The target was a CPCC family cysteine-rich protein from Bacillaceae: MQRTQCPCCKCLTLEERGNDDICIVCDWEDDGQDDPYADKVYGGPNGEYSLSQARENFKAHGTMYNKLEYKPSAKEEEIKSLLINTYKKLDFDKYIKKEEAWKEILYYEEALRNERYSSDI

The starting nanobody, numbered sequentially rather than by an antibody scheme, was: QLQLVESGGGLVQAGGSLRLSCTASGRAILMGWFRQGPGKEREFVASIWWNDGSSYYADSVKGRFTISRDNAKNTLYLQMNSLKSEDTAVYYCAKINPFNLDPESYSVSDVSVWGKGTRVTVSS

Folding the sequences together gives this model.
């Protein structure tokens, strides 16, 4: 499996760039925006957020959205944190086998989807 | 609301050892220690991921300090060995936001909950 980095959070969450997929980690919908034009607001699926603003929001509280728009449950935040740690360990080569990292990533991604689906019902 | 209570600070001679404790009222996936020396900015010391014990240290304390946790007691520890006068500071237990992928650059802006601190004085 080959994945590409989300331009907002840099996690390997995307199948390919610019395919309008929503990053499971930071909620950015990848419409192809990237550097050097990260400060521009395009007004598309990401609304009033530039990529630069989305990056700042992610660093502060784990999503592209500002604090007023994003209210995850405590369980959702925990799963997201574990997923991010798994990506971090992969980036820092802390796994004996990369297949173990990908099994863990896919597990936490599915757990995160399930938590969000439960909240929507 | 998560509450963090540090203990174990005190006066110790250079070359000595001290162990700090931090009891948490709830769980936090990424926790750590920061310190603020006289006239200095608060700085990162060490962090630990609660789920697997992955630990990261500031260069100034690597090899001398060890961070650990006790899941049953919901307690974070900092074992400080080979203490130097420059380790004199107020030490703070912290809940760290996990969203910064670079663990070597944690700063005060990455912290969502602080303890009230415990004072460590290293005499020469």
């Amino acid at each position: 499996m080959q994945r590409t980095q989300c331009p907002c959070c840099k996690c390997l969450t995307l199948e390919e760039r610019g395919n309008d997929d929503i990053c499971i980690v930071c909620d950015w919908e990848d419409d192809g925006q990237d550097d050097p034009y990260a400060d521009k607001v395009y007004g598309g699926p990401n609304g009033e957020y530039s990529l630069s603003q989305a990056r700042e929001n992610f660093k502060a509280h784990g999503t592209m959205y500002n604090k007023l728009e994003y209210k995850p449950s405590a369980k959702e935040e925990e799963i997201k944190s574990l997923l991010i740690n798994t990506y971090k360990k992969l980036d820092f080569d802390k796994y004996i086998k990369k297949e173990e990292a990908w099994k863990e990533i896919l597990y936490y991604e599915e757990a995160l989807r399930n938590e969000r689906y439960s909240s929507d019902i | 609301q998560l509450q963090l209570v540090e203990s174990g600070g005190g006066l110790v001679q250079a070359g000595g050892s001290l162990r700090l404790s931090c009891t948490a009222s709830g769980r936090a996936i990424l926790m750590g220690w920061f310190r603020q020396g006289p006239g200095k900015e608060r700085e990162f010391v060490a962090s630990i991921w609660w789920n697997d014990g992955s630990s990261y240290y500031a260069d100034s304390v690597k090899g001398r300090f060890t961070i650990s946790r006790d899941n049953a007691k919901n307690t974070l520890y900092l074992q400080m060995n080979s203490l130097k006068s420059e380790d004199t500071a107020v030490y703070y237990c912290a809940k760290i936001n996990p969203f910064n992928l670079d663990p070597e650059s944690y700063s005060v802006s990455d912290v969502s909950v602080w303890g009230k601190g415990t004072r460590v004085t290293v005499s020469s």

No binding experiment lay behind this work; structures and outcomes alike were predictions.

The first candidate carried the binder swaps N97→W and F99→T, which, put simply, made it stick less tightly in the prediction. One added a bulky ring and the other removed one. Neither design could be placed reliably on the target, so contacts offered no explanation. The starting nanobody remained the baseline, the best design so far.

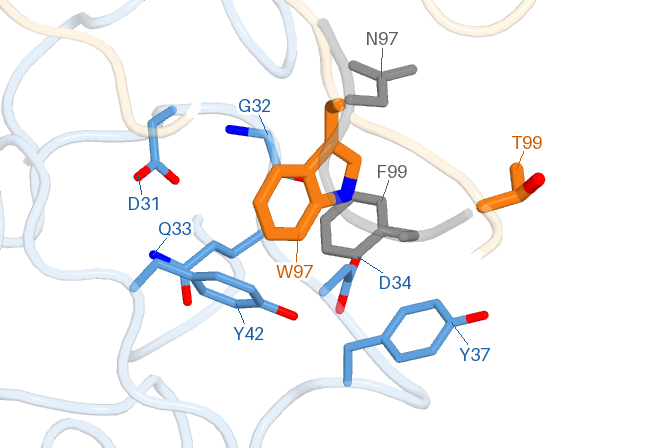
N97→W and F99→T near target D31, Q33, D34, Y37 and Y42, with the old binder laid onto the new pose (old side chains gray, new ones orange, target residues blue). These views use one predicted model apiece and draw its polar contacts as dashes; the text follows the consensus of the predictions, so the two can differ.

Of the two, the baseline and a candidate with I29→Q and Y106→F, the better predicted binder was the baseline. The swaps made one position polar and stripped a hydroxyl from the other, but without a trustworthy pose the cause stayed unknown.

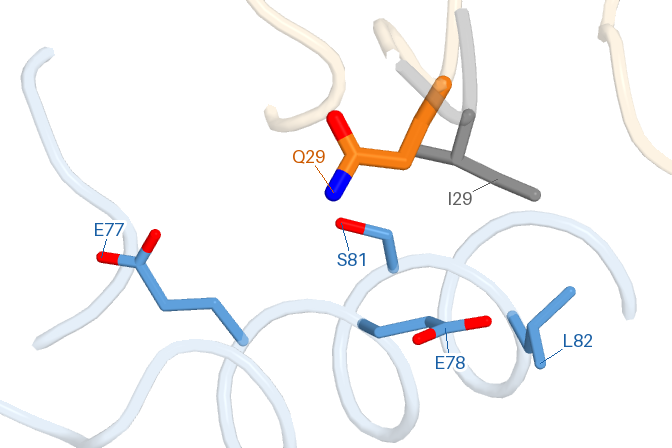
I29→Q beside target E77, E78, S81 and L82.

Y106→V alone probably made a worse binder, by the prediction. A small branched side chain replaced a large aromatic one, though the binding geometry was still too uncertain to show what was lost.

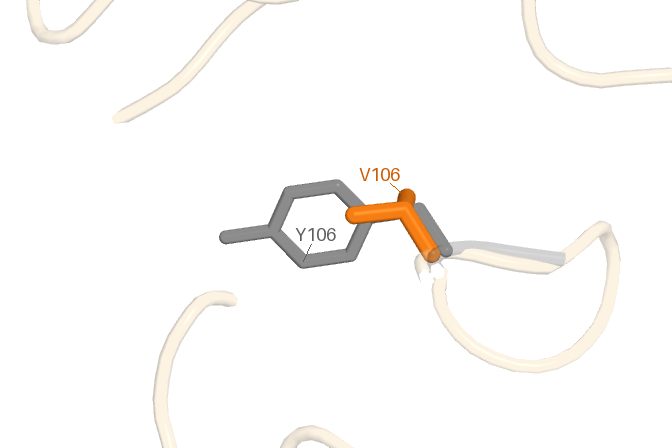
Y106→V, with the old binder laid onto the new pose and no target residue near enough to draw.

With P103→V, predicted binding improved greatly over the baseline. A credible pose emerged, with a backbone hydrogen bond between binder V103 and target K88. Proline restricts the backbone and lacks an amide hydrogen, so replacing it may have let the loop settle against the target's helix. This candidate became the baseline.

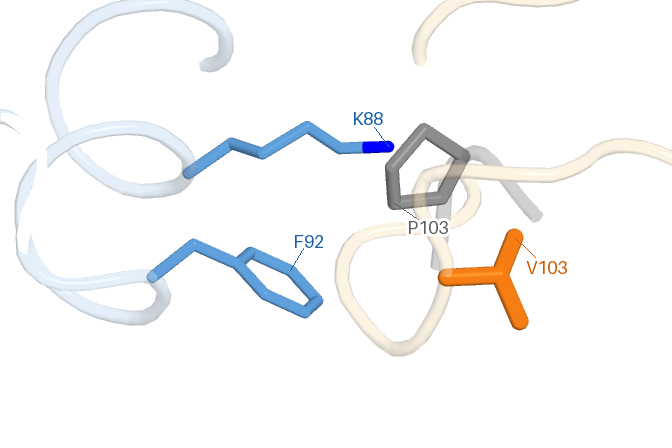
P103→V beside target K88 and F92.

Once E104→I was in place, the nanobody was predicted to bind about as before. Glutamate had rested against target F92 and formed a salt bridge with target K94; isoleucine kept only the F92 contact. New contacts, from binder W49 to target K88 and binder L101 to target K10 and Y87, perhaps offset the loss. The baseline kept E104.

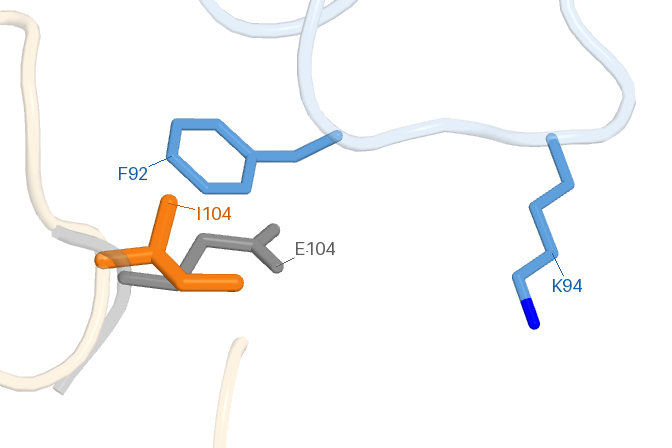
E104→I beside target F92 and K94.

When I29→Y and L101→I were made together, predicted binding went up. Binder I29 had touched target S81, and the larger tyrosine also reached E78. At binder position 101, isoleucine kept target C11 but traded F58 and I84 for K10 and Y87. Binder W49 also gained target I84, binder W50 met target E78, and binder N51 hydrogen-bonded to target N85. Broader coverage of the helix plausibly helped, though neither swap could be credited alone. Both entered the baseline.

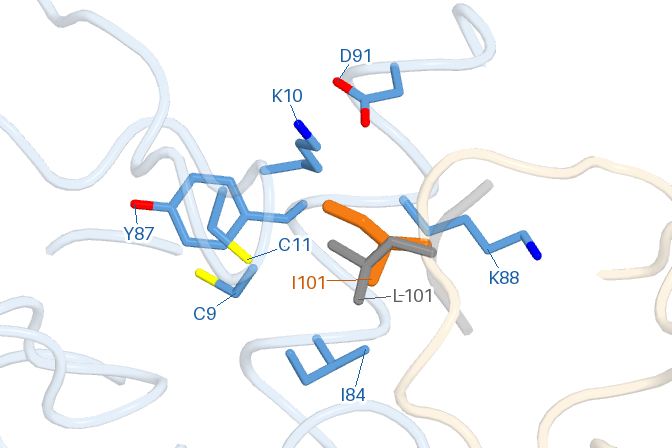
L101→I among target K10, C11, I84, Y87 and K88.

Put simply, N100→R loosened the binder's predicted grip. Both side chains lay against target K59, while binder W50 lost target E78. Placing a positive arginine beside a lysine may have been unfavorable, and N100 stayed.

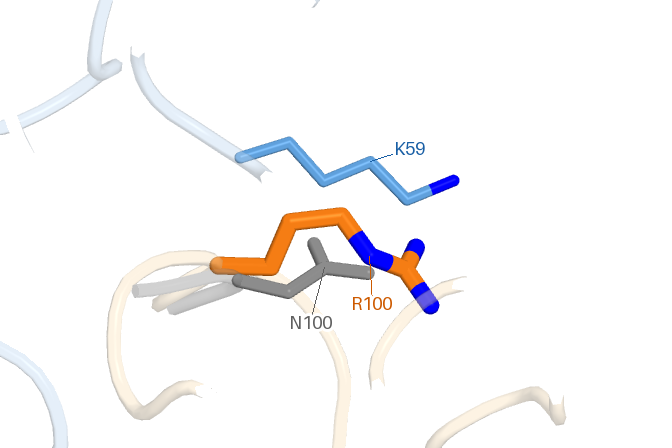
N100→R beside target K59.

Between the baseline and a candidate with W50→M and F99→Y, neither was the better predicted binder. Binder W50 had covered target E78 and L82, whereas methionine found no lasting partner. Binder Y99 kept phenylalanine's contacts with target F58, K59, H61 and G62 and added I84, which binder W49 lost. Gains and losses may have cancelled, and neither swap was kept.

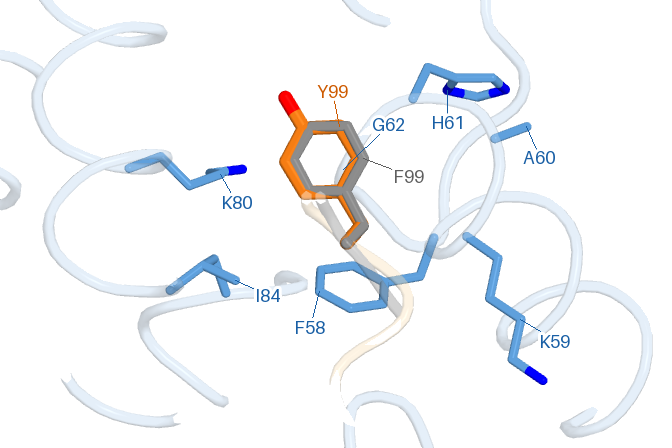
F99→Y among target F58, K59, H61, G62 and I84.

The pair W49→I and Y56→D probably made a far worse binder, with no reliable predicted pose. Binder W49 had leaned on target I84 and N85, and binder Y56 on target K88, F92 and K94. Losing two aromatic surfaces likely removed too much packing, even though aspartate could in principle pair with a lysine. The baseline stood.

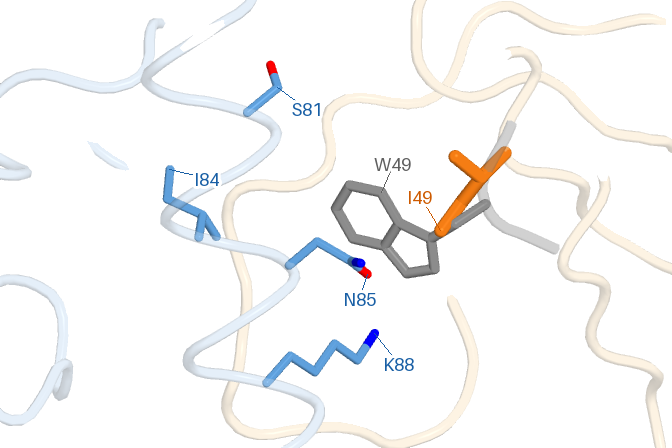
W49→I beside target S81, I84, N85 and K88.

With F99→Y and V103→L, predicted binding deteriorated against the baseline. Tyrosine again added target I84 and leucine preserved the backbone hydrogen bond to target K88, but binder N100 lost target K59. Because F99→Y had appeared in a neutral pair, suspicion fell on the longer leucine, although neither swap was tested alone. Both were dropped.

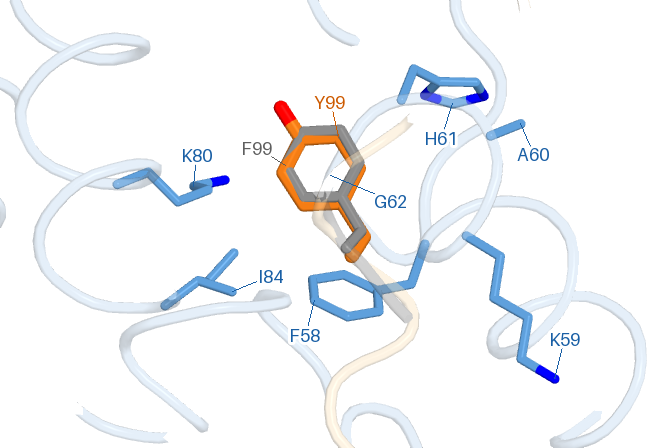
F99→Y with target F58 through G62, K80 and I84.

Once F99→T and N100→D were introduced, the nanobody was expected to bind far more loosely. Binder F99 had nestled against target F58, K59, H61 and G62, with binder N100 also touching K59; the candidate had no dependable placement. Threonine was probably too small to replace the ring, but the new negative charge might also have mattered. The baseline was unchanged.

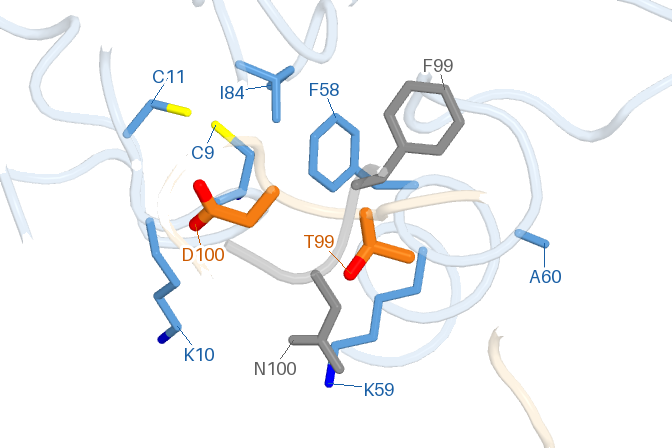
F99→T and N100→D near target K10, F58, K59 and I84, with the candidate laid onto the earlier design's pose.

When W49→F was made, computed binding rose. Tryptophan had contacted target I84 and N85, while phenylalanine lay against S81, L82 and N85. Binder D102 gained target K10, although binder N51 lost its hydrogen bond to target N85. The smaller ring may have fitted the helix better while keeping the flat face that isoleucine lacked. This swap joined the baseline.

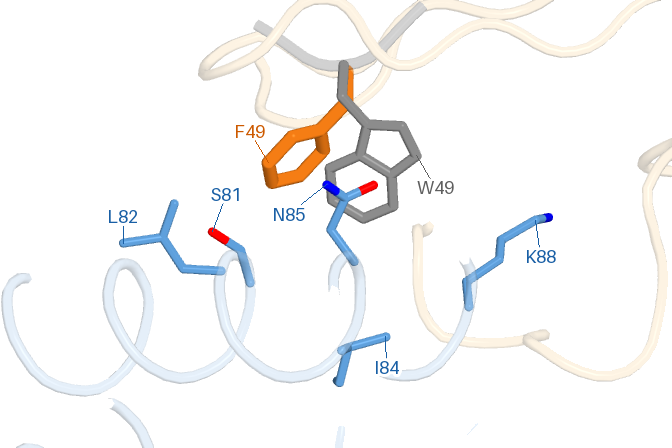
W49→F beside target S81, L82, I84 and N85.

In plain terms, V103→T made the modelled binder stick less tightly. The backbone hydrogen bond to target K88 survived, and binder N100, I101 and E104 gained interactions with target K88, Y87 and K94, respectively. However, binder S54 lost target K89, and binder Y56 lost target K88 and F92. Threonine resembles valine in shape, so its polarity may have shifted the loop. V103 was retained.

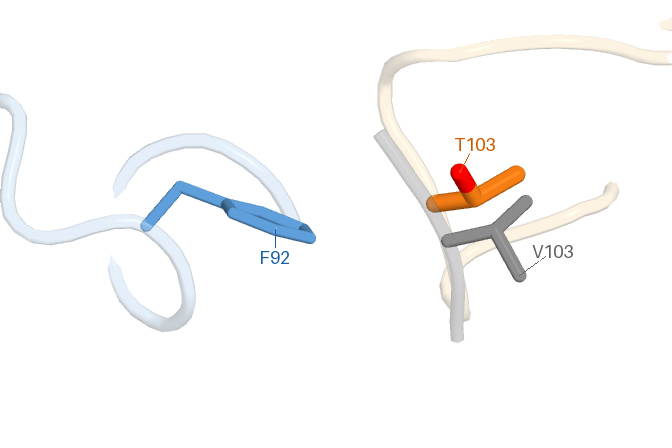
V103→T beside target F92.

Of the baseline and a candidate with D52→Q and I101→Y, the better predicted binder was the baseline, by far. Binder D52 had made a hydrogen bond to target N85 and a salt bridge with target K89, while binder I101 had sat against target K10, C11 and K88. The candidate could not be positioned with confidence. Lost charge, crowding by tyrosine, or both could have been responsible.

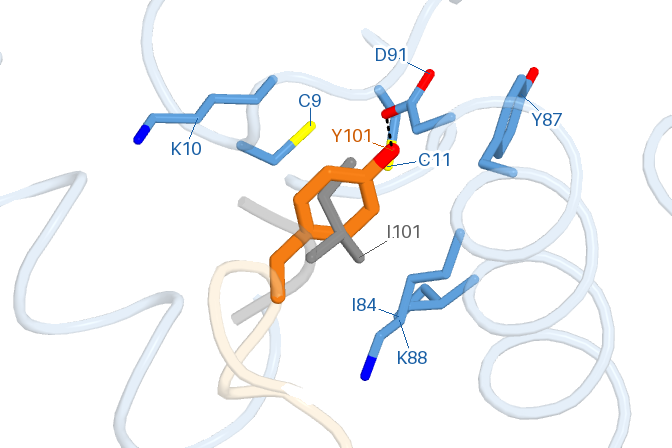
I101→Y among target K10, C11, Y87 and K88.

D102→N was predicted to give a probably worse binder. Both side chains touched target K10, so the contacts alone did not explain the drop. Neutral asparagine may have given up an attraction to that lysine, and the baseline kept D102.

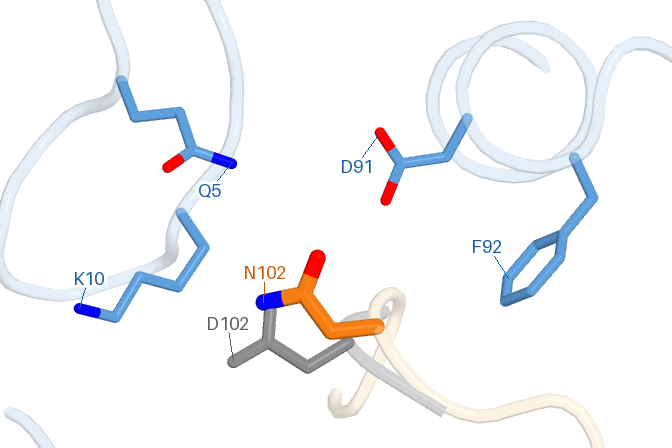
D102→N near target Q5, K10, D91 and F92.

With N97→I, predicted binding deteriorated sharply against the baseline. Asparagine had hydrogen-bonded to the backbone of target A60, whereas isoleucine only grazed K59 and A60. Binder F99 lost target A60 and binder F49 lost target S81 and L82, although binder Y56 gained target K94. The hydrogen bond, which isoleucine's side chain cannot make, probably helped align the wider interface. The swap was discarded.

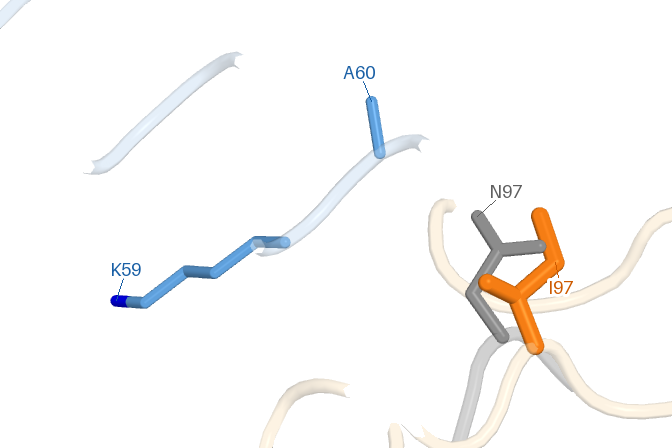
N97→I beside target K59 and A60.

The best design overall carried I29→Y, W49→F, L101→I and P103→V: QLQLVESGGGLVQAGGSLRLSCTASGRAYLMGWFRQGPGKEREFVASIFWNDGSSYYADSVKGRFTISRDNAKNTLYLQMNSLKSEDTAVYYCAKINPFNIDVESYSVSDVSVWGKGTRVTVSS

It was predicted to bind far better than the start, with moderate confidence in its modelled interface.

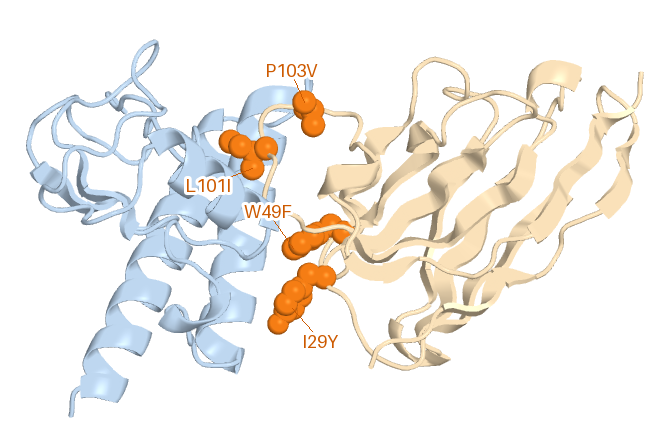
The final complex, with the target pale blue, the binder pale orange and side chains that differ from the start as orange spheres.

The predictions favored a binder that covered the target helix from E77 to F92 with aromatic side chains: Y29 on target E77, E78 and S81, F49 on target S81, L82 and N85, and Y56 on target K88 and F92. Binder Y106 added a hydrogen bond to target K88. On the neighboring target patch from F58 to G62, they favored a ring at binder position 99 and a hydrogen-bonding asparagine at 97. Compact, nonpolar side chains suited binder positions 101 and 103, with isoleucine beside target K10 and C11 and valine near target K88. Aspartates at binder positions 52 and 102 complemented target K89 and K10.

Single swaps argued against proline or threonine at binder position 103, isoleucine at 97, arginine at 100, asparagine at 102 and valine at 106. Paired swaps warned, less specifically, against removing the rings at binder positions 49, 56 and 99, neutralizing D52, or enlarging the side chains at 101 and 103.